# Editing a minibinder against an SXP/RAL-2 protein

A tyrosine projects from one of the target's helices, offering both an aromatic face to lean on and a hydroxyl for hydrogen bonding. It belongs to an SXP/RAL-2 family protein from Onchocercidae, with an Ani s 5-like cation-binding domain. All structures and binding outcomes here are computed, and none has been tested by experiment.

Target sequence: MKYFILLSIGLVAGITAQQQSGNTQPDSQSIFPPFLANAPDNIKNQYLAVIKDADSKTSKQIEDDLDKLMRTLGGTYLSEHEKLKKAAEEAKANYEKIRQTVVAKLSPAAREADAKMAAIDNNEKLTNRAKAQQIEAIMKSLSAGVRDEIIRAFQNTN

Starting binder, a 64-residue helical miniprotein: SDEESREFTKKWIMLHLGNIGKQFAKKSSPELAGLVAWAAIQEWKSLMDVSEEDIEEFIKLMKS

That tyrosine is target Y95. Each round edits the incumbent, the best design so far, and is judged against it.

## Along the first two helices

Round 1 combines R6->N, N19->W and Q42->S. Binder R6 forms a salt bridge with target E136, and binder Q42 grazes target I9, S28 and S30. Binder N19 rests on target Y95 and hydrogen-bonds to T157 and the backbone of F154.

As long as these edits are included, the binder is predicted to fall far short of the incumbent. The model finds no reliable placement for it. A bulky tryptophan may fit poorly in a small polar site, but any of the edits could be responsible.

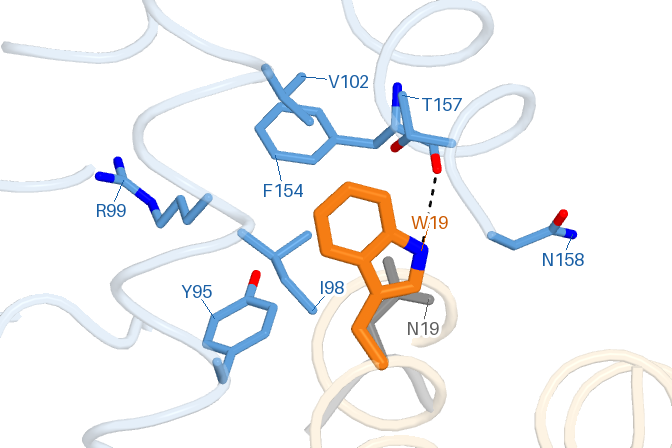
N19->W near target Y95, F154 and T157, with the old side chain in gray, the new one in orange and target residues in blue. Throughout, dashed lines are the polar contacts of just the one model drawn; the text goes by what most predictions agree on, which may be fewer bonds.

Round 2 brings L15->K, K27->R and A39->G. Binder L15 lies against target I151, F154 and Q155, while binder K27 and A39 only brush target N94 and L7, respectively.

Binding to the target is examined for this variant, and the computed result is a large loss. Its position is again uncertain. Lysine puts charge on a mostly greasy patch and glycine tends to loosen helices, though neither effect is isolated.

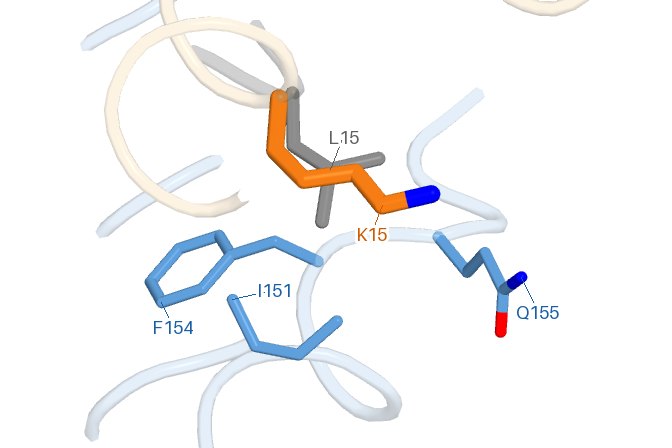
L15->K beside target I151, F154 and Q155.

Round 3 tries F24->Y, L32->F and K45->G. Binder F24 covers target A87 and A91, binder L32 skims target G14, and the backbone of binder K45 hydrogen-bonds to target R129.

As far as predicted binding goes, the trio is detrimental. Binder Y24 keeps only target A91, F32 finds no lasting partner, and G45 just reaches target N128. The binder shifts, and its W38 loses contact with target S30 and F32. The combination seems to unseat the second helix.

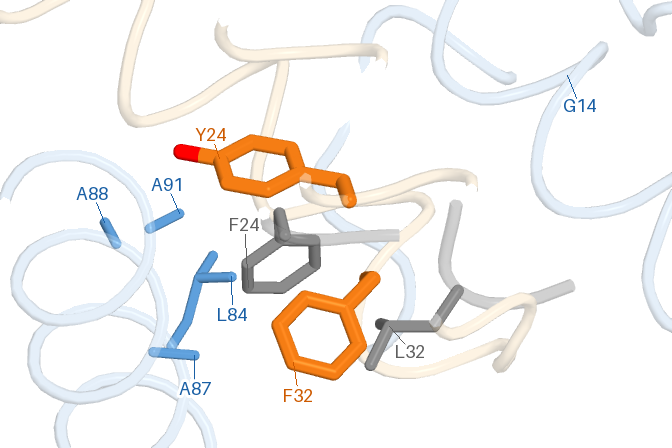
F24->Y and L32->F with target G14, L84, A87 and A91.

## Charged edges and the second helix

Round 4 makes F8->D, replacing a ring that leans on target R147 and I151. The modelled complex binds about as tightly as the incumbent. The aspartate keeps both neighbors and forms a salt bridge with target R147, which may compensate for the lost hydrophobic surface.

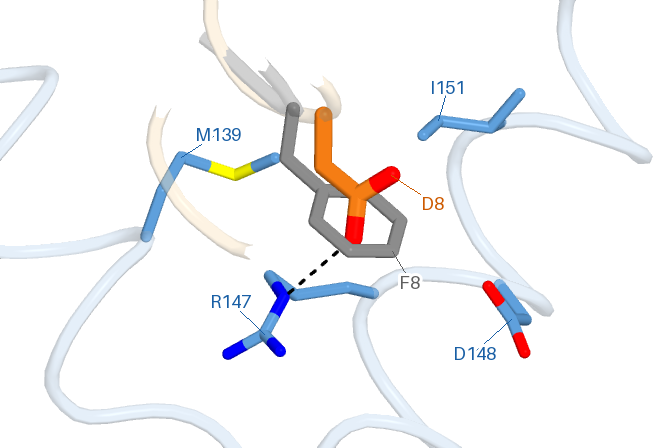
F8->D among target M139, R147, D148 and I151.

Round 5 makes L47->Q, where the leucine touches target I5 and N128. By the model's reckoning, the variant is about as good a binder as the incumbent. Glutamine keeps target N128 and trades I5 for A132, suggesting that the position does not need a hydrophobic side chain.

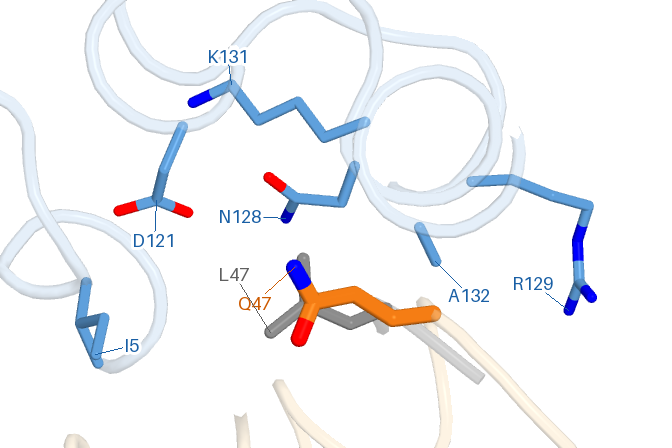
L47->Q near target I5, N128 and A132.

Round 6 applies D2->Q to an aspartate paired with target K140. With this edit, the binder is expected to track the incumbent closely. The salt bridge disappears and glutamine only grazes target E136. Water competes well for exposed charges, which may explain why this pair matters little.

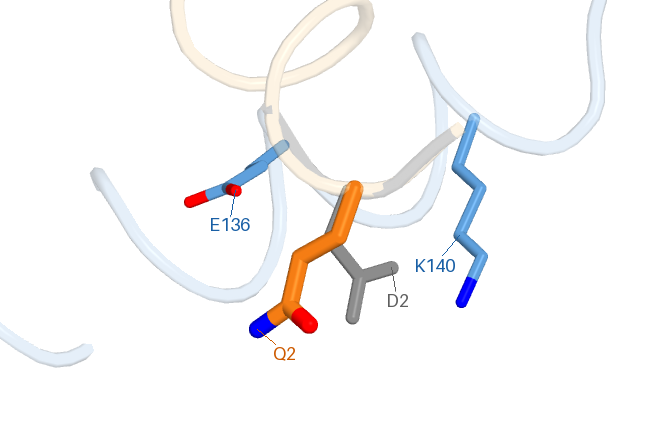
D2->Q with target E136 and K140.

Round 7 applies L35->E to a leucine resting on target P34. The predicted result for binding is parity with the incumbent. Glutamate makes only slight contact with that proline, and the binder shifts, losing its links to target R129. This arrangement apparently depends little on the leucine.

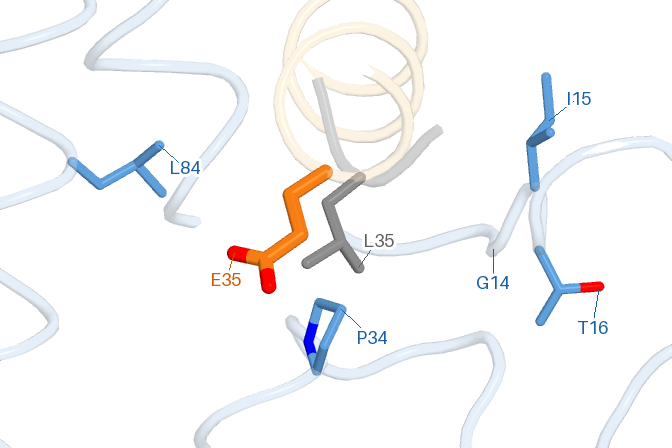
L35->E near target I15, P34 and L84.

In round 8, E43->D shortens a side chain that touches target I5 and L6 and hydrogen-bonds to the backbone of L6, L7 and S8. For predicted binding, the edit is neutral. Aspartate lies against target F4 and I5 and bonds to the I5 backbone, so the shorter acid seems to find a comparable grip nearby.

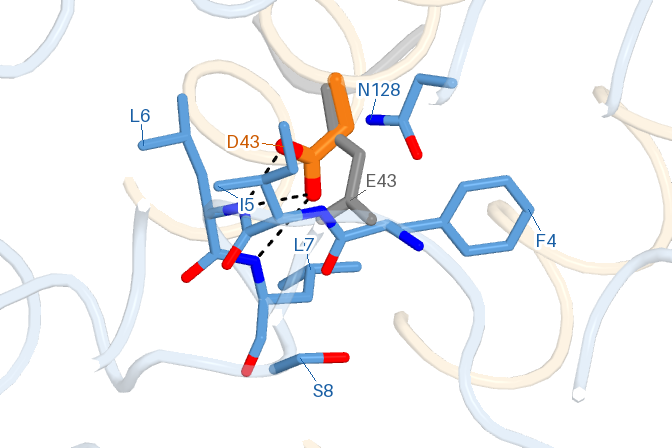
E43->D alongside target F4 through S8.

Round 9 visits the third helix with I55->T, at a residue with no persistent target contact. The complex is computed to bind about as tightly as the incumbent. Threonine also stays clear of the target. Links from binder K45, S46 and D49 to target N128 and R129 drop out at no evident cost.

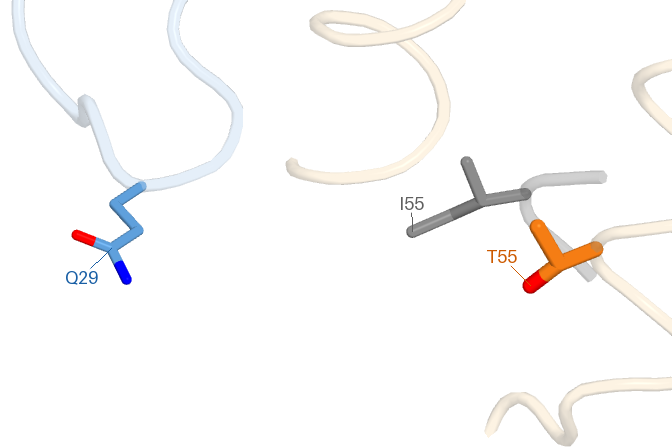
I55->T with target Q29.

Round 10 makes S46->E. The serine hydrogen-bonds to target N128 and, through its backbone, to R129. By the model's reckoning, this variant is a weaker binder than the incumbent. Glutamate holds no stable contact, the binder shifts, and its K45 and D49 lose target R129. Similar links vanish harmlessly in round 9, so the trouble may be accommodating a longer, charged side chain.

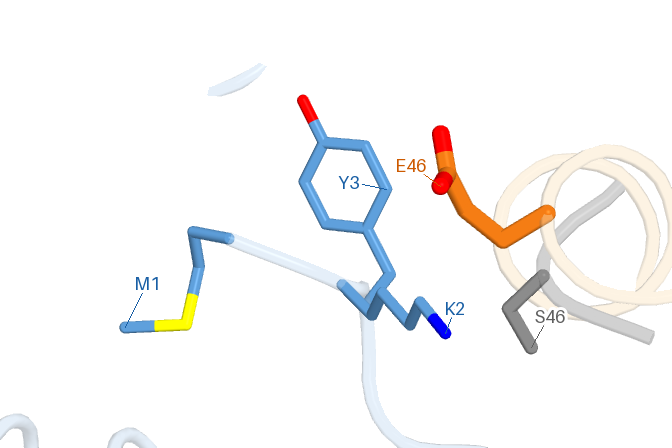
S46->E near target M1, K2 and Y3, with the old binder laid onto the new pose.

Round 11 makes E4->D, shortening the partner in a salt bridge with target R147. With this edit included, the binder is predicted to keep pace with the incumbent. Aspartate no longer engages the target, while binder Q42 gains a hydrogen bond to the backbone of target S28. This outer salt bridge also looks dispensable.

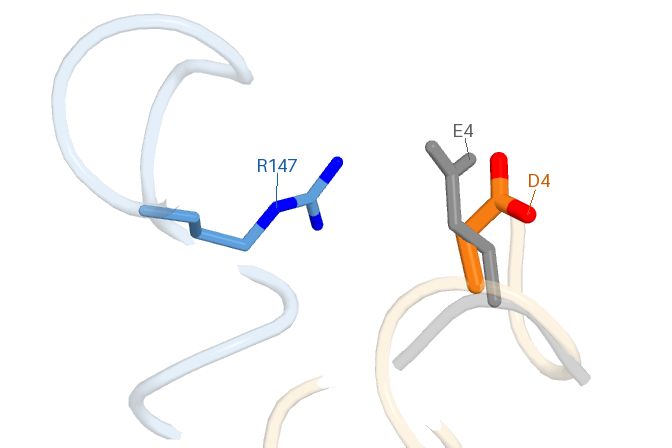
E4->D with target R147.

## Around target Y95 and the I31 loop

The starting design is still the incumbent for round 12, H16->L. The histidine touches target F4, Y95, R99 and F154 and hydrogen-bonds to Y95.

The computed result for binding is a loss. Leucine keeps target F4 and Y95 as neighbors but cannot form the hydrogen bond, and it loses R99 and F154. Despite the surrounding rings, this site probably wants a polar group.

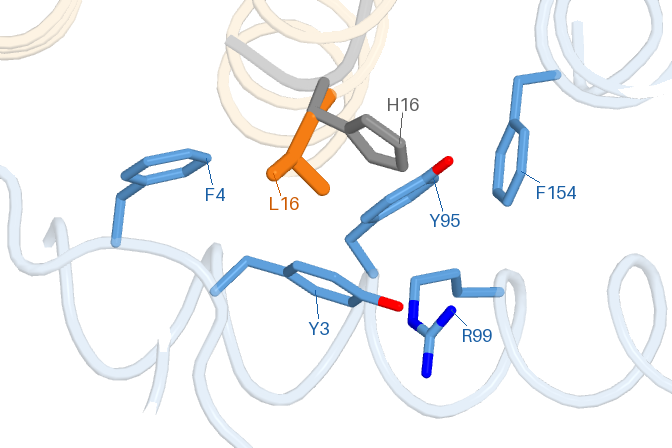
H16->L among target F4, Y95, R99 and F154.

Round 13 introduces A39->Y, where the alanine makes only glancing contact with target L7. As far as predicted binding goes, the edit is strongly beneficial, and the variant becomes the incumbent.

The tyrosine lies against target I31 and hydrogen-bonds to its backbone and to target Y47. The binder shifts, bringing its F24 onto target L84, while its L35 and W38 give up some loop contacts. A large ring with a polar tip plausibly fills space that alanine leaves unused.

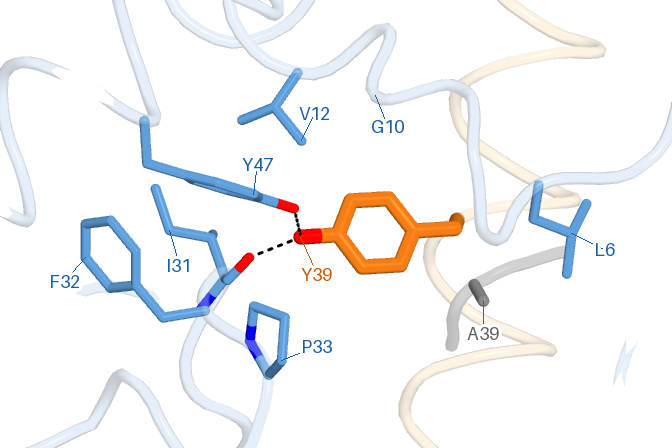
A39->Y with target I31, F32, P33 and Y47.

Round 14 adds I13->F, H16->N and G34->Q to the incumbent carrying Y39. Binder I13 touches target F4, and G34 has no regular partner. Binder H16 hydrogen-bonds to target Y95 and contacts R99 and F154.

The new complex is predicted to bind more tightly, and all three edits carry forward. Binder F13 reaches target A132 and I135, N16 hydrogen-bonds to both target Y95 and R99, and Q34 brushes target P26. As the binder shifts, its W12 gains a hydrogen bond to target D114 and its Y39 loses the bond to target I31. Asparagine fits the polar preference inferred in round 12, but the credit cannot be divided among these edits.

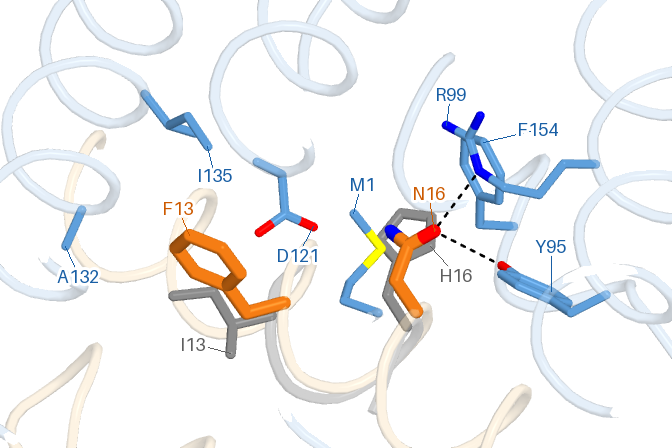
H16->N and I13->F with target Y95, R99, A132 and I135.

## From target F154 to N128 and beyond

Round 15 combines L15->T, A40->P and E43->R. Binder L15 sits against target I151, F154 and Q155, binder A40 makes no sustained contact, and binder E43 now hydrogen-bonds to target N128.

By the model's reckoning, the variant is a far weaker binder than the incumbent. Threonine loses target I151, proline meets target L7, and arginine only skims target D55 and N128. The binder shifts, and its S46 loses the bond to target N128. Proline may distort the second helix, although the other edits could contribute.

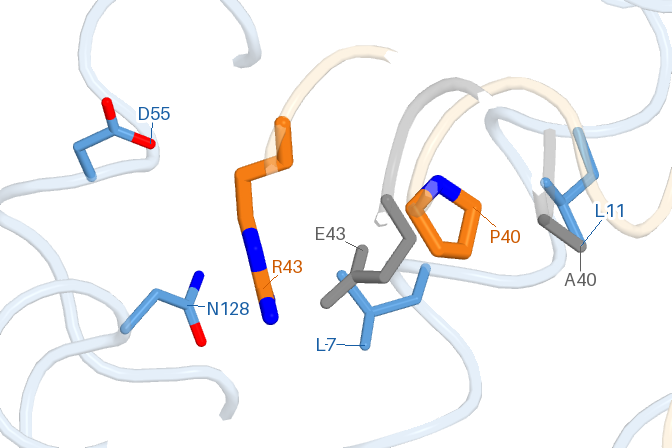
E43->R and A40->P near target L7, D55 and N128, with the old binder laid onto the new pose.

Round 16 makes W12->R. The tryptophan nestles among target M117, A118, D121, I135 and M139 and hydrogen-bonds to D114.

As long as this edit is included, the binder is predicted to underperform the incumbent by a wide margin. Arginine forms a salt bridge with target D121 but loses D114 and A118. The binder shifts, and its N16 lets go of target Y95 and R99. A flexible, charged chain seems a poor substitute for a broad ring in this largely hydrophobic pocket.

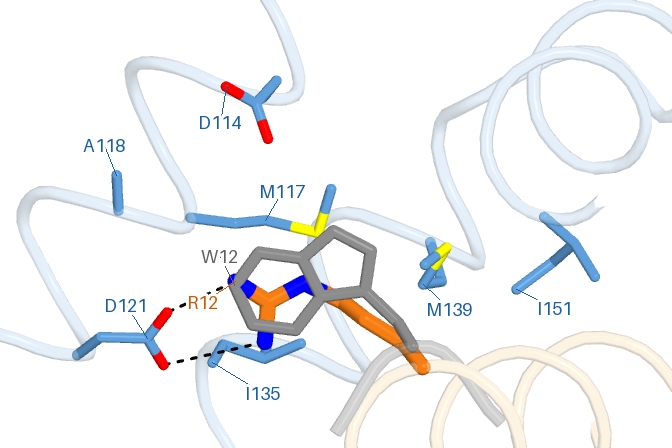
W12->R among target D114, M117, D121, I135 and M139.

Round 17 makes L47->R, at a leucine that now touches only target N128. The computed result for binding is a gain, and the variant becomes the incumbent.

Arginine keeps target N128 and forms a salt bridge with D121, despite the nearby positive charge of K131. Binder W12 gives up D121, and binder N16 gains target F154. Glutamine here is neutral on the starting design, so the gain may come from charge and reach. Unlike in round 16, the salt bridge arrives with the tryptophan still in its pocket.

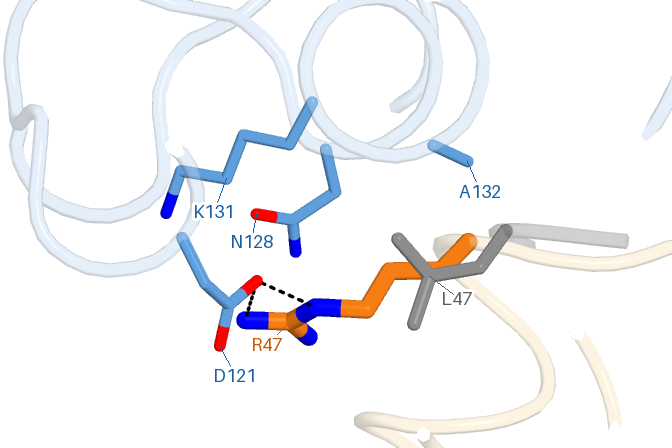
L47->R with target D121, N128 and K131.

Round 18 makes I55->V, at an isoleucine that now rests on target Q29. For predicted binding the edit is neutral, and it is not kept. Valine preserves the contact, so the extra carbon appears unnecessary.

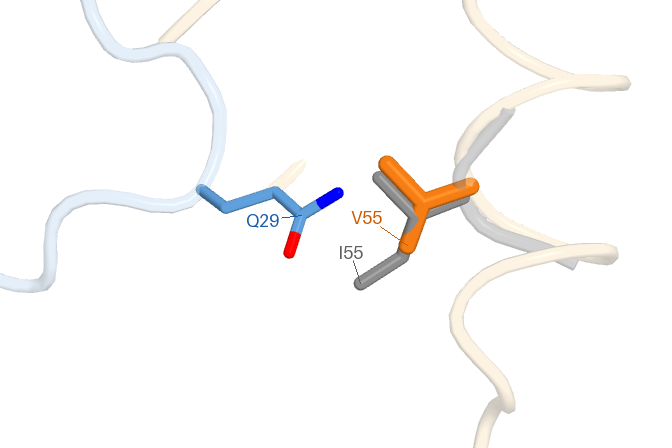
I55->V beside target Q29.

## What the target wants

The best design is that of round 17, carrying I13->F, H16->N, G34->Q, A39->Y and L47->R. Its modelled interface is confident, and it is predicted to bind far better than the start.

Final sequence: SDEESREFTKKWFMLNLGNIGKQFAKKSSPELAQLVAWYAIQEWKSRMDVSEEDIEEFIKLMKS

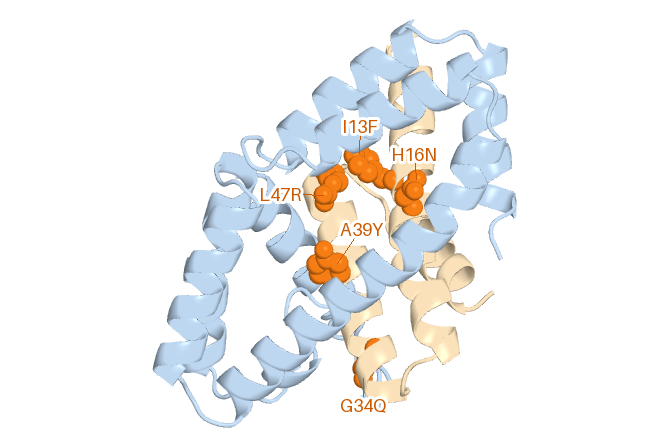
The whole final complex, with the target in pale blue, the binder in pale orange and the side chains that differ from the start as orange spheres.

On the binder's first helix, the predictions favor tryptophan at 12, in the pocket of target M117, I135 and M139, and a hydrogen-bonding side chain at 16, facing target Y95 and R99. Binder F13 and L15 cover neighboring hydrophobic surface, though they are only ever edited in groups.

On the second helix, they favor tyrosine at 39, which in the final model touches target A88 and hydrogen-bonds to K92, partners different from those it first finds. They also favor serine at 46 beside target N128 and arginine at 47 reaching target D121. Binder W38 spreads across the target's S28 to P34 stretch but is never edited. Positions 2, 4, 8, 35, 43 and 55 tolerate the single edits tried.

The predictions argue against arginine at 12, leucine at 16 and glutamate at 46, and, less certainly, against glycine or proline in the second helix. Added charge is favored where it finds a partner and leaves the hydrophobic center of the interface intact.